The surface this binder covered on its target, a DUF222 domain-containing protein, was formed by helices and the loops around them. It held a patch of hydrophobic side chains, a cluster of glutamates and an arginine-rich tail. Every structure and binding outcome here was computed, and none was backed by an experiment.

The target sequence: MNALGDASTHRIVMGFLAVLAADTQDQFAWLGGTHLATEAFVEEVEFACAVSDGLAERGVLEPGHLPTLRAIGRRVGEIDPDRHADPLADALATDPAWDDVRRLARQLLVAELGDWRQPLPRRARDI

The starting design, a helical minibinder of 63 residues: PSEKMKKLIEEIVEAKGSDDLRDIAKMMIDFFEKKAKREGIPEERTDRRLLNLFLRIVEFLFP

Here is the predicted structure of the unmutated complex.
């Protein structure tokens, strides 16, 4: 069975992980002063976890790497929901949850792709 | 997600002309349907969150 869009979905998940894996300074540069709430990254992680079972079942994501992605999901799930409205840049600078996520994202990217230093996905261009 | 939001997302998918985006949109709609049911999120808030994540994915795929 070939689930439509698996390659693109895998690429999206790897792109999310690449941003999570980046050094805090590179994450700030990627944000470029955009005001995102922490909820944005929480939702991206939740979505990545939600689609990854199918990717692993079809061999697009290596099944042995799924536990690391689920560990990322669990760590994000431990973040106090009251913090979801916090500015993302502040959370990345101060909340150890995102250091834990960075470490796990790097582990997953090395296992899946051979290197955690990946091109970051494009953000909306300045006008 | 409301029927209005699903229609808007379909219009964006059609405008991009991408079967990959269509499949991703279906997965996102399913994700938010399950999340809203599990967490008791009102439909208007669900629509806003779905659209926000969908548009970030569109920007990822079509910068």
């Amino acid at each position: 069975m070939n689930a439509l869009g698996d390659a693109s979905t895998h690429r999206i998940v790897m792109g999310f992980l690449a941003v999570l894996a980046a050094d805090t300074q590179d994450q700030f540069a990627w944000l470029g002063g955009t005001h995102l709430a922490t909820e944005a990254f929480v939702e991206e992680v939740e979505f990545a976890c939600a689609v990854s079972d199918g990717l692993a079942e079809r061999g697009v994501l290596e099944p042995g790497h799924l536990p690391t992605l689920r560990a990322i999901g669990r760590r994000v799930g431990e973040i106090d929901p009251d913090r979801h409205a916090d500015p993302l840049a502040d959370a990345l600078a101060t909340d150890p949850a995102w250091d834990d996520v960075r470490r796990l994202a790097r582990q997953l990217l090395v296992a899946e792709l051979g290197d955690w230093r990946q091109p970051l996905p494009r953000r909306a261009r300045d006008i | 997600p409301s029927e209005k939001m699903k229609k808007l997302i379909e219009e964006i998918v059609e405008a991009k002309g991408s079967d990959d985006l269509r499949d991703i949109a279906k997965m996102m709609i399913d994700f938010f349907e399950k999340k809203a049911k599990r967490e008791g999120i009102p439909e208007e808030r669900t629509d806003r969150r779905l659209l926000n994540l969908f548009l970030r994915i569109v920007e990822f795929l079509f910068p």

At each step, a script made one or more mutations in the parent sequence, meaning the best binder so far. A variant became the new parent only if it ranked better.

## Step 1: Positions 20, 23 and 31

The mutations were Asp20 to Gln, Asp23 to Glu and Phe31 to Asp, all in the binder's second helix. Asp20 had touched target Gly5 and hydrogen-bonded to Ser8, Asp23 had grazed Gly5, and Phe31 had rested on target Glu46, Phe47 and Ala50. The effect on predicted binding was strongly detrimental.

Gln20 kept the hydrogen bond and Glu23 brushed target Asn2, but Asp31 hardly reached even Ala50. Trading a well-packed ring for a negative charge near Glu46 was a likely cause, though it was not tested alone.

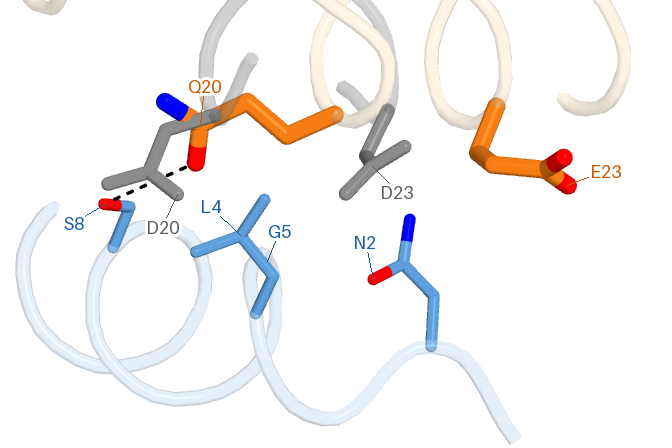
Asp20 to Gln and Asp23 to Glu, with old side chains in gray, new ones in orange, and target Asn2, Leu4, Gly5 and Ser8 in blue. In every panel, a dashed line is a polar contact in that particular model; the text counts only contacts that most of the models share.

## Step 2: Position 56

Arg56 to Asn, in the third helix, replaced a residue that formed a salt bridge with target Glu44. The variant was predicted to associate about as readily as the parent sequence. Asn56 hydrogen-bonded to the backbone of target Ala124, perhaps making up for the lost bridge.

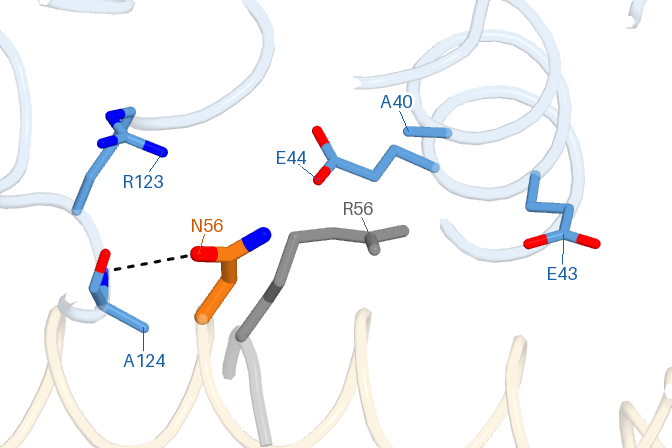
Arg56 to Asn, beside target Glu44, Arg123 and Ala124.

## Step 3: Position 53

Leu53 to Gln altered a third-helix residue lying against target Glu44 and Phe47. Predicted affinity stayed roughly where it was. Gln53 touched Glu44 but not Phe47, while binder Arg56 reached target Trp30. The leucine's hydrophobic contact seemed dispensable.

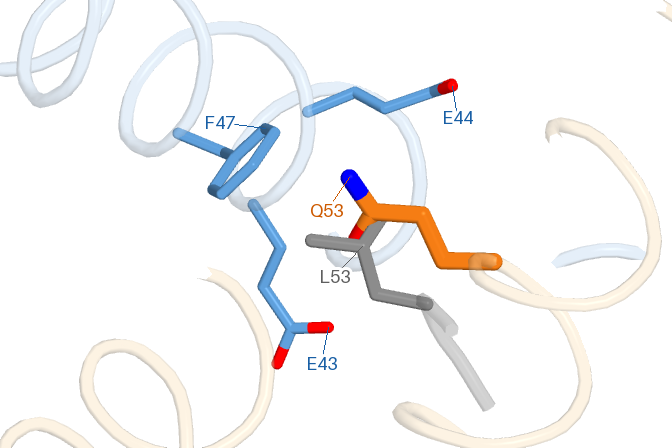
Leu53 to Gln, with target Glu43, Glu44 and Phe47.

## Step 4: Positions 27, 28 and 60

This step combined Met27 to Val, Met28 to Ile and Phe60 to Tyr. Met27 had touched target Thr9 and Val51, Met28 target Phe47, and Phe60 target Arg11, Ile12 and Pro121. The modelled consequence for complex formation was a loss.

Val27 met target Met1 and Phe47 instead. The other positions kept their partners, and Tyr60 added a hydrogen bond to the Arg11 backbone. Short, branched side chains may have fitted less well than flexible methionines, but no mutation could be singled out.

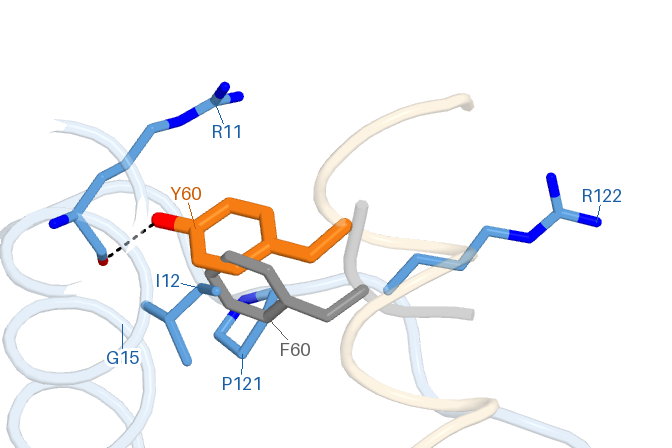
Phe60 to Tyr, near target Arg11, Ile12 and Pro121.

## Step 5: Position 23

Asp23 to Val changed a second-helix residue that only grazed target Gly5. The variant's computed binding was far stronger than that of the parent sequence, and it became the new parent.

Val23 settled against target Leu4, as did binder Asp19. Binder Ile24 also reached target Ser8, and binder Arg45 formed a salt bridge with target Glu39. Valine probably gave Leu4 a nonpolar partner where a carboxylate would have been costly to bury.

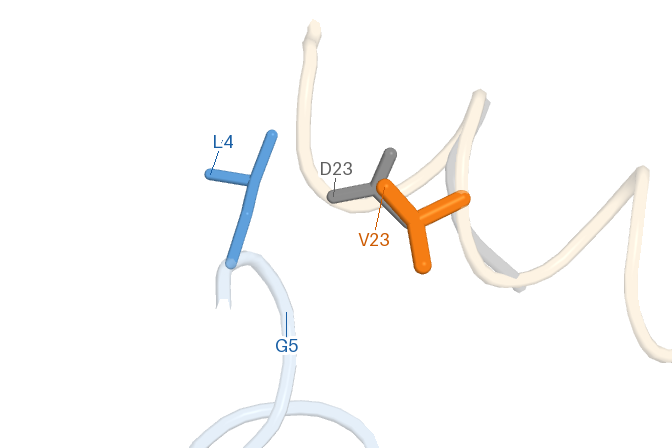
Asp23 to Val, beside target Leu4 and Gly5.

## Step 6: Positions 24, 31 and 55

Next came Ile24 to Val, Phe31 to Tyr and Leu55 to Phe. Ile24 had contacted target Ser8 and Ile12, Phe31 target Glu46 and Phe47, and Leu55 target Ile127. The substitutions sharply reduced predicted affinity.

Val24 kept only Ile12, Tyr31 added target Ala50 and a hydrogen bond to Glu46, and Phe55 moved to target Arg125. Binder Asp20 and Asn52 lost target Gly5 and Ile127, respectively. Looser packing may have outweighed the new bond, though the responsible mutation was unclear.

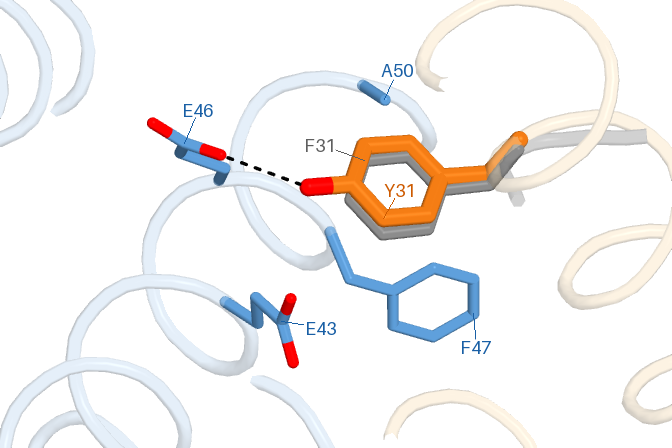
Phe31 to Tyr, with target Glu46, Phe47 and Ala50.

## Step 7: Positions 51, 57 and 59

The third helix received Leu51 to Ile, Ile57 to Trp and Glu59 to Gln. Leu51 had brushed target Ile127, Ile57 had sat on target Ile12 and Phe16, and Glu59 had formed salt bridges with target Arg122 and Arg125. The effect on modelled binding was very unfavorable.

Ile51 made no lasting contact, and Gln59 touched Arg122 without the bridges. Trp57 lay across target Thr9, Ile12 and Phe47, while binder Ile24 lost target Ser8 and Ile12. Both crowding and the lost charge pairing could have contributed.

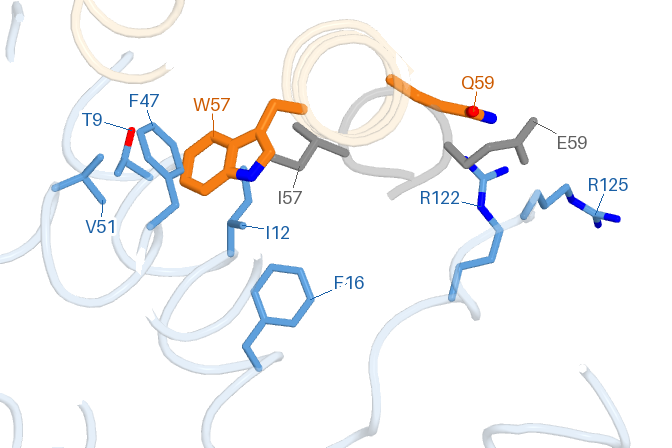
Ile57 to Trp and Glu59 to Gln, with target Ile12, Phe16, Phe47, Arg122 and Arg125.

## Step 8: Position 60

Phe60 to Glu replaced a ring near the binder's end that touched target Arg11, Ile12 and Pro121. This variant was expected to associate about as readily as its parent. Glu60 still lay against Ile12 and Pro121 and made a backbone hydrogen bond with Arg11, suggesting that the site did not require an aromatic ring.

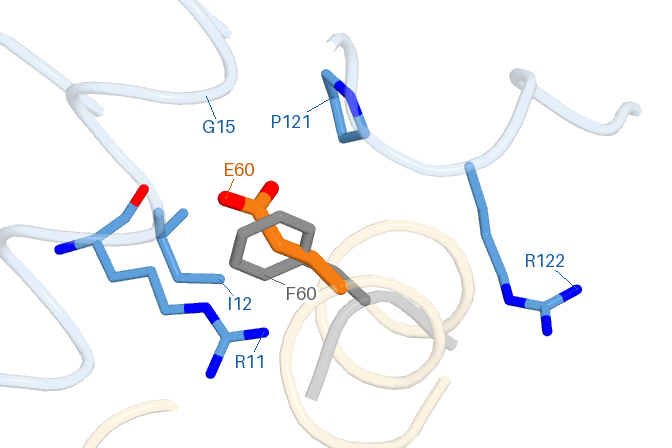
Phe60 to Glu, near target Arg11, Ile12 and Pro121.

## Step 9: Position 57

Ile57 to Gly removed the side chain resting on target Ile12 and Phe16. Computed affinity held about level.

Gly57 scarcely reached either residue, but binder Phe60 picked up Phe16 amid several other shifts. Neighbors may have compensated, although glycine generally makes a helix less stable.

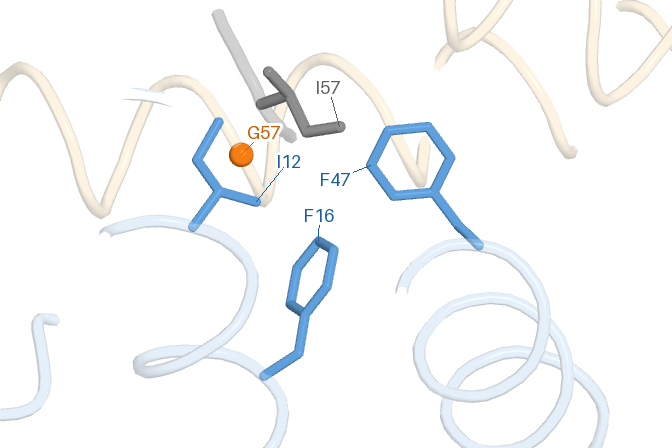
Ile57 to Gly, with target Ile12, Phe16 and Phe47.

## Step 10: Positions 24, 49 and 53

Here the mutations were Ile24 to Leu, Arg49 to Tyr and Leu53 to Tyr. Ile24 had touched target Ser8 and Ile12, Arg49 target Glu39 and Glu43, and Leu53 target Phe47. They made no real difference to predicted complex formation.

Leu24 kept Ile12 and traded Ser8 for target Thr9. Both tyrosines kept the old partners, with Tyr49 adding target Ala40 and a hydrogen bond to target Glu39, and Tyr53 adding target Glu44. These sites apparently had room for rings.

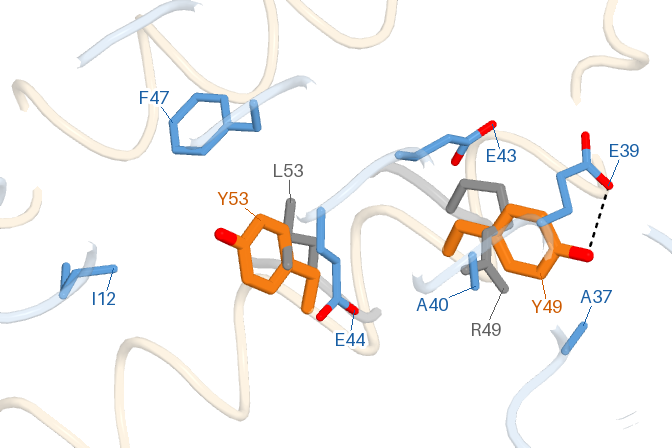
Arg49 to Tyr and Leu53 to Tyr, with target Glu39, Ala40, Glu43, Glu44 and Phe47.

## Step 11: Position 57

Ile57 to Tyr put a ring where isoleucine had met target Ile12 and Phe16. Predicted binding was weaker than that of the parent sequence.

Tyr57 touched target Ile12 and Phe47, and binder Ile24 lost target Ser8 and Ile12, just as it had alongside Trp57. Since glycine was tolerated, excess bulk seemed more harmful here than empty space.

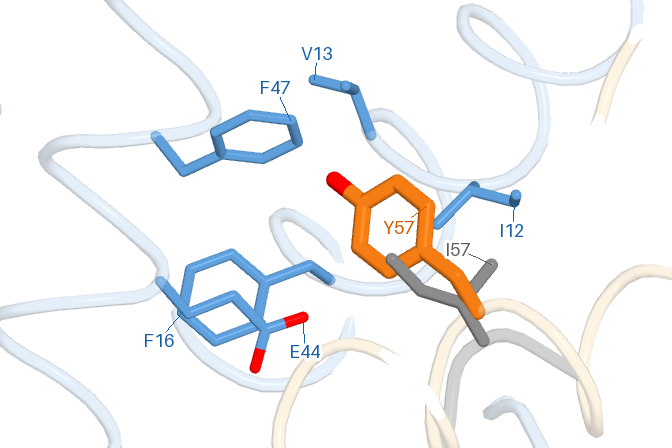
Ile57 to Tyr, beside target Ile12, Phe16 and Phe47.

## Step 12: Position 24

Ile24 to Tyr enlarged a second-helix residue nestled against target Ser8 and Ile12. The substitution greatly reduced modelled affinity.

Tyr24 kept Ile12 and hydrogen-bonded to target Thr9, but binder Asp19 lost target Leu4, and binder Asp20 lost target Gly5 and Ser8. The ring probably pushed the start of the helix away from the target.

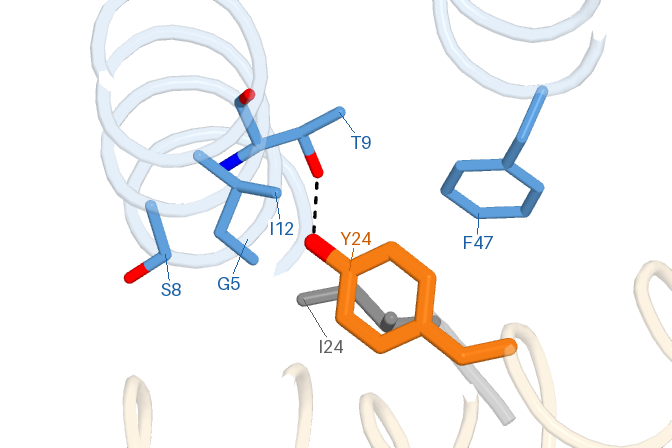
Ile24 to Tyr, with target Gly5, Ser8, Thr9 and Ile12.

## Step 13: Position 32

Phe32 to Lys replaced a second-helix ring that leaned on target Glu43. The predicted effect on binding was detrimental.

Lys32 formed a salt bridge with Glu43, as did binder Lys35, while binder Arg48 took over from Arg45 in pairing with target Glu39. Salt bridges exposed to water often yield little, and these may not have repaid the loss of the ring's packing.

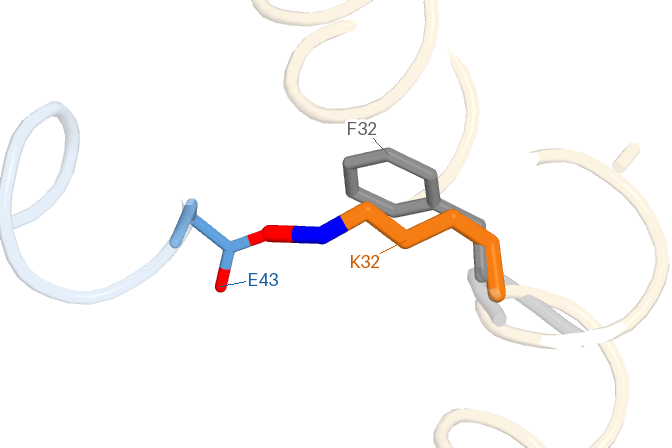
Phe32 to Lys, next to target Glu43.

## Step 14: Positions 52, 56 and 60

The third helix received Asn52 to Phe, Arg56 to Gln and Phe60 to Ile. Asn52 had touched target Ile127, Arg56 had paired with target Glu44, and Phe60 had contacted target Arg11, Ile12 and Pro121. The variant was predicted to associate more readily than the parent sequence, and all three mutations were carried forward.

Phe52 lay against target Leu36, Ala124 and Asp126. Gln56 touched target Arg123 and hydrogen-bonded to the backbone of Arg122 and Ala124. Ile60 fitted among target Ile12, Gly15, Phe16 and Pro121, with a backbone hydrogen bond to Arg11. A closer fit to the tail and hydrophobic patch plausibly helped, but the credit belonged to the set.

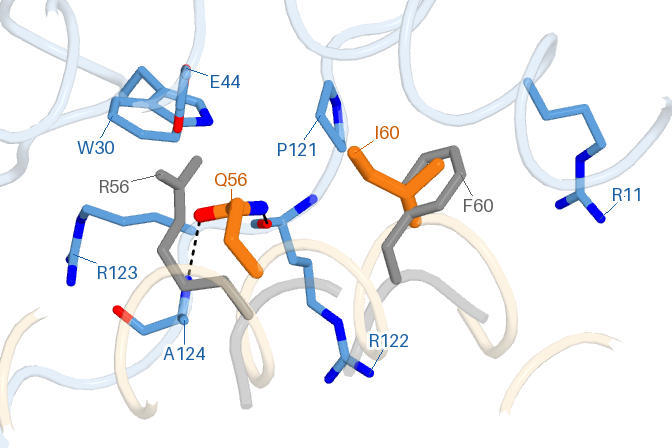
Arg56 to Gln and Phe60 to Ile, with target Arg11, Glu44 and Pro121 through Ala124.

## Step 15: Positions 20, 28 and 52

This step joined Asp20 to Leu, Met28 to Phe and Phe52 to Ile. Asp20 had touched target Gly5 and Ser8, Met28 target Phe47, and Phe52 target Leu36, Ala124 and Asp126. With these mutations, predicted affinity fell.

Leu20 kept its neighbors without the Ser8 hydrogen bond, Phe28 stayed on Phe47, and Ile52 kept only Leu36. Binder Val23 slid from target Leu4 to Met1. Disturbance near the target's N-terminus was one possible explanation.

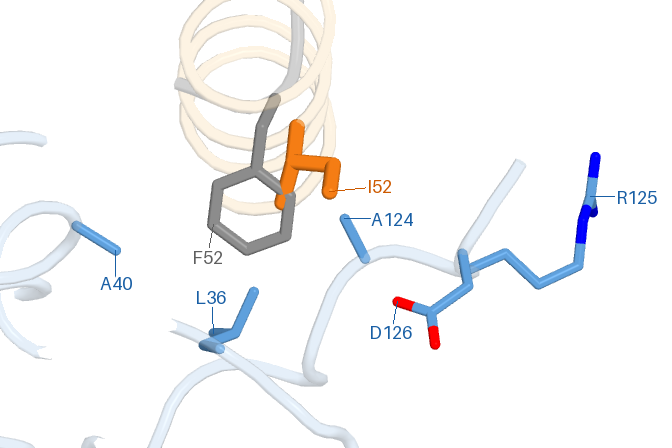
Phe52 to Ile, near target Leu36, Ala124 and Asp126.

## Step 16: Position 52

Phe52 to Pro removed the ring spanning target Leu36, Ala124 and Asp126. Modelled complex formation was essentially unchanged, and the parent sequence stayed.

Pro52 had no stable contact with the target, so the contacts did not explain the tie. It hinted that Phe52 was not essential to the gain in step 14.

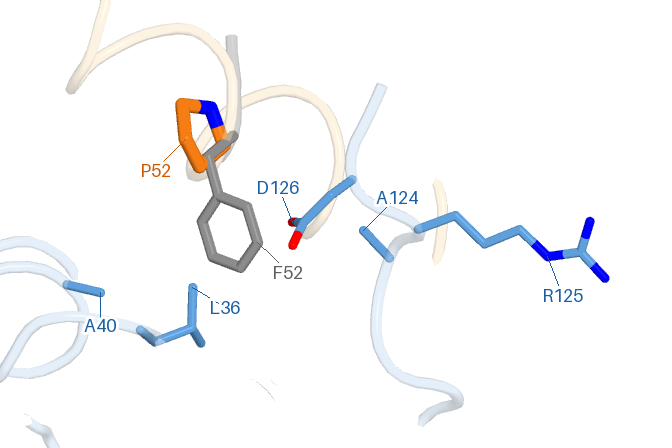
Phe52 to Pro, with target Leu36, Ala124 and Asp126.

## Step 17: Positions 20, 31 and 56

The mutations were Asp20 to Leu, Phe31 to Ala and Gln56 to Arg. Asp20 had hydrogen-bonded to target Ser8, Phe31 had covered target Glu46, Phe47 and Ala50, and Gln56 had held the backbone of the target's tail. Computed binding was far weaker than that of the parent sequence.

Leu20 touched target Met1 and Gly5, Ala31 had no steady partner, and Arg56 turned to target Phe16, Trp30 and Glu44. Binder Val23 also lost target Leu4. Losses at several sites probably added up.

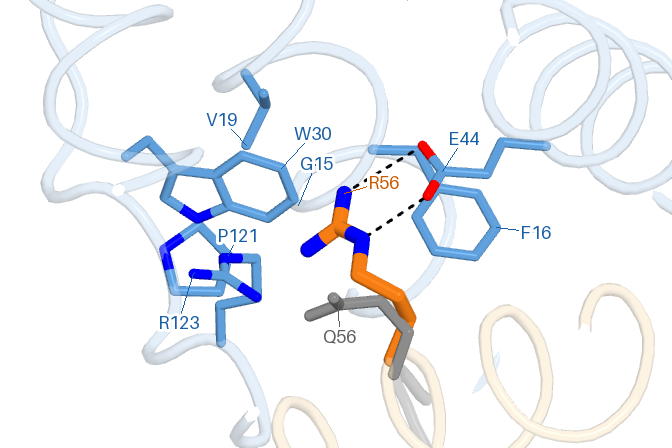
Gln56 to Arg, with target Phe16, Trp30, Glu44 and Arg123.

## What the predictions favored

The best design came from step 14 and ranked far above the start in predicted binding. It carried Asp23 to Val, Asn52 to Phe, Arg56 to Gln and Phe60 to Ile.

Its sequence: PSEKMKKLIEEIVEAKGSDDLRVIAKMMIDFFEKKAKREGIPEERTDRRLLFLFLQIVEILFP

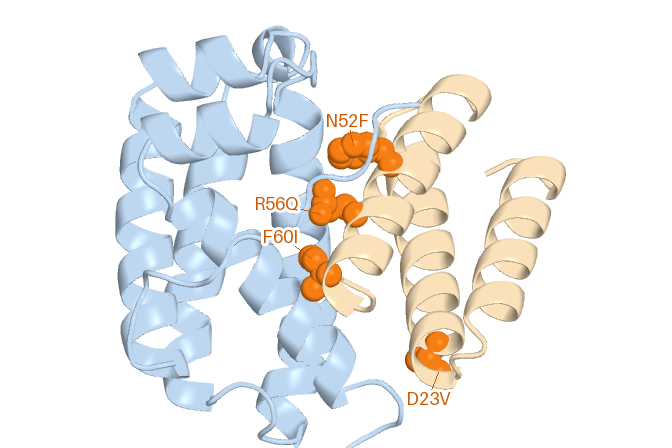
The whole final complex, with the target in pale blue, the binder in pale orange and side chains that differ from the start as orange spheres.

On the binder's second helix, the predictions most clearly favored a small hydrophobic residue at position 23, facing target Leu4. They also favored a medium aliphatic side chain at 24, against target Ile12, and phenylalanine over lysine at 32. Asp20, hydrogen-bonded to target Ser8, looked worth keeping, as did Met27, Met28 and Phe31 around target Phe47. Every variant that changed them ranked lower, though always with other mutations present.

On the third helix, the favored combination was Phe52, a neutral Gln56 bonding to the backbone of the target's tail, and Ile60 on the hydrophobic patch. This helix was more forgiving, with positions 49, 52, 53, 56 and 60 each accepting a quite different residue.

The predictions argued against large aromatic residues at binder positions 24 and 57, where they appeared to dislodge neighbors. They also gave little reason to add a hydrogen bond or salt bridge at the expense of the packing around it.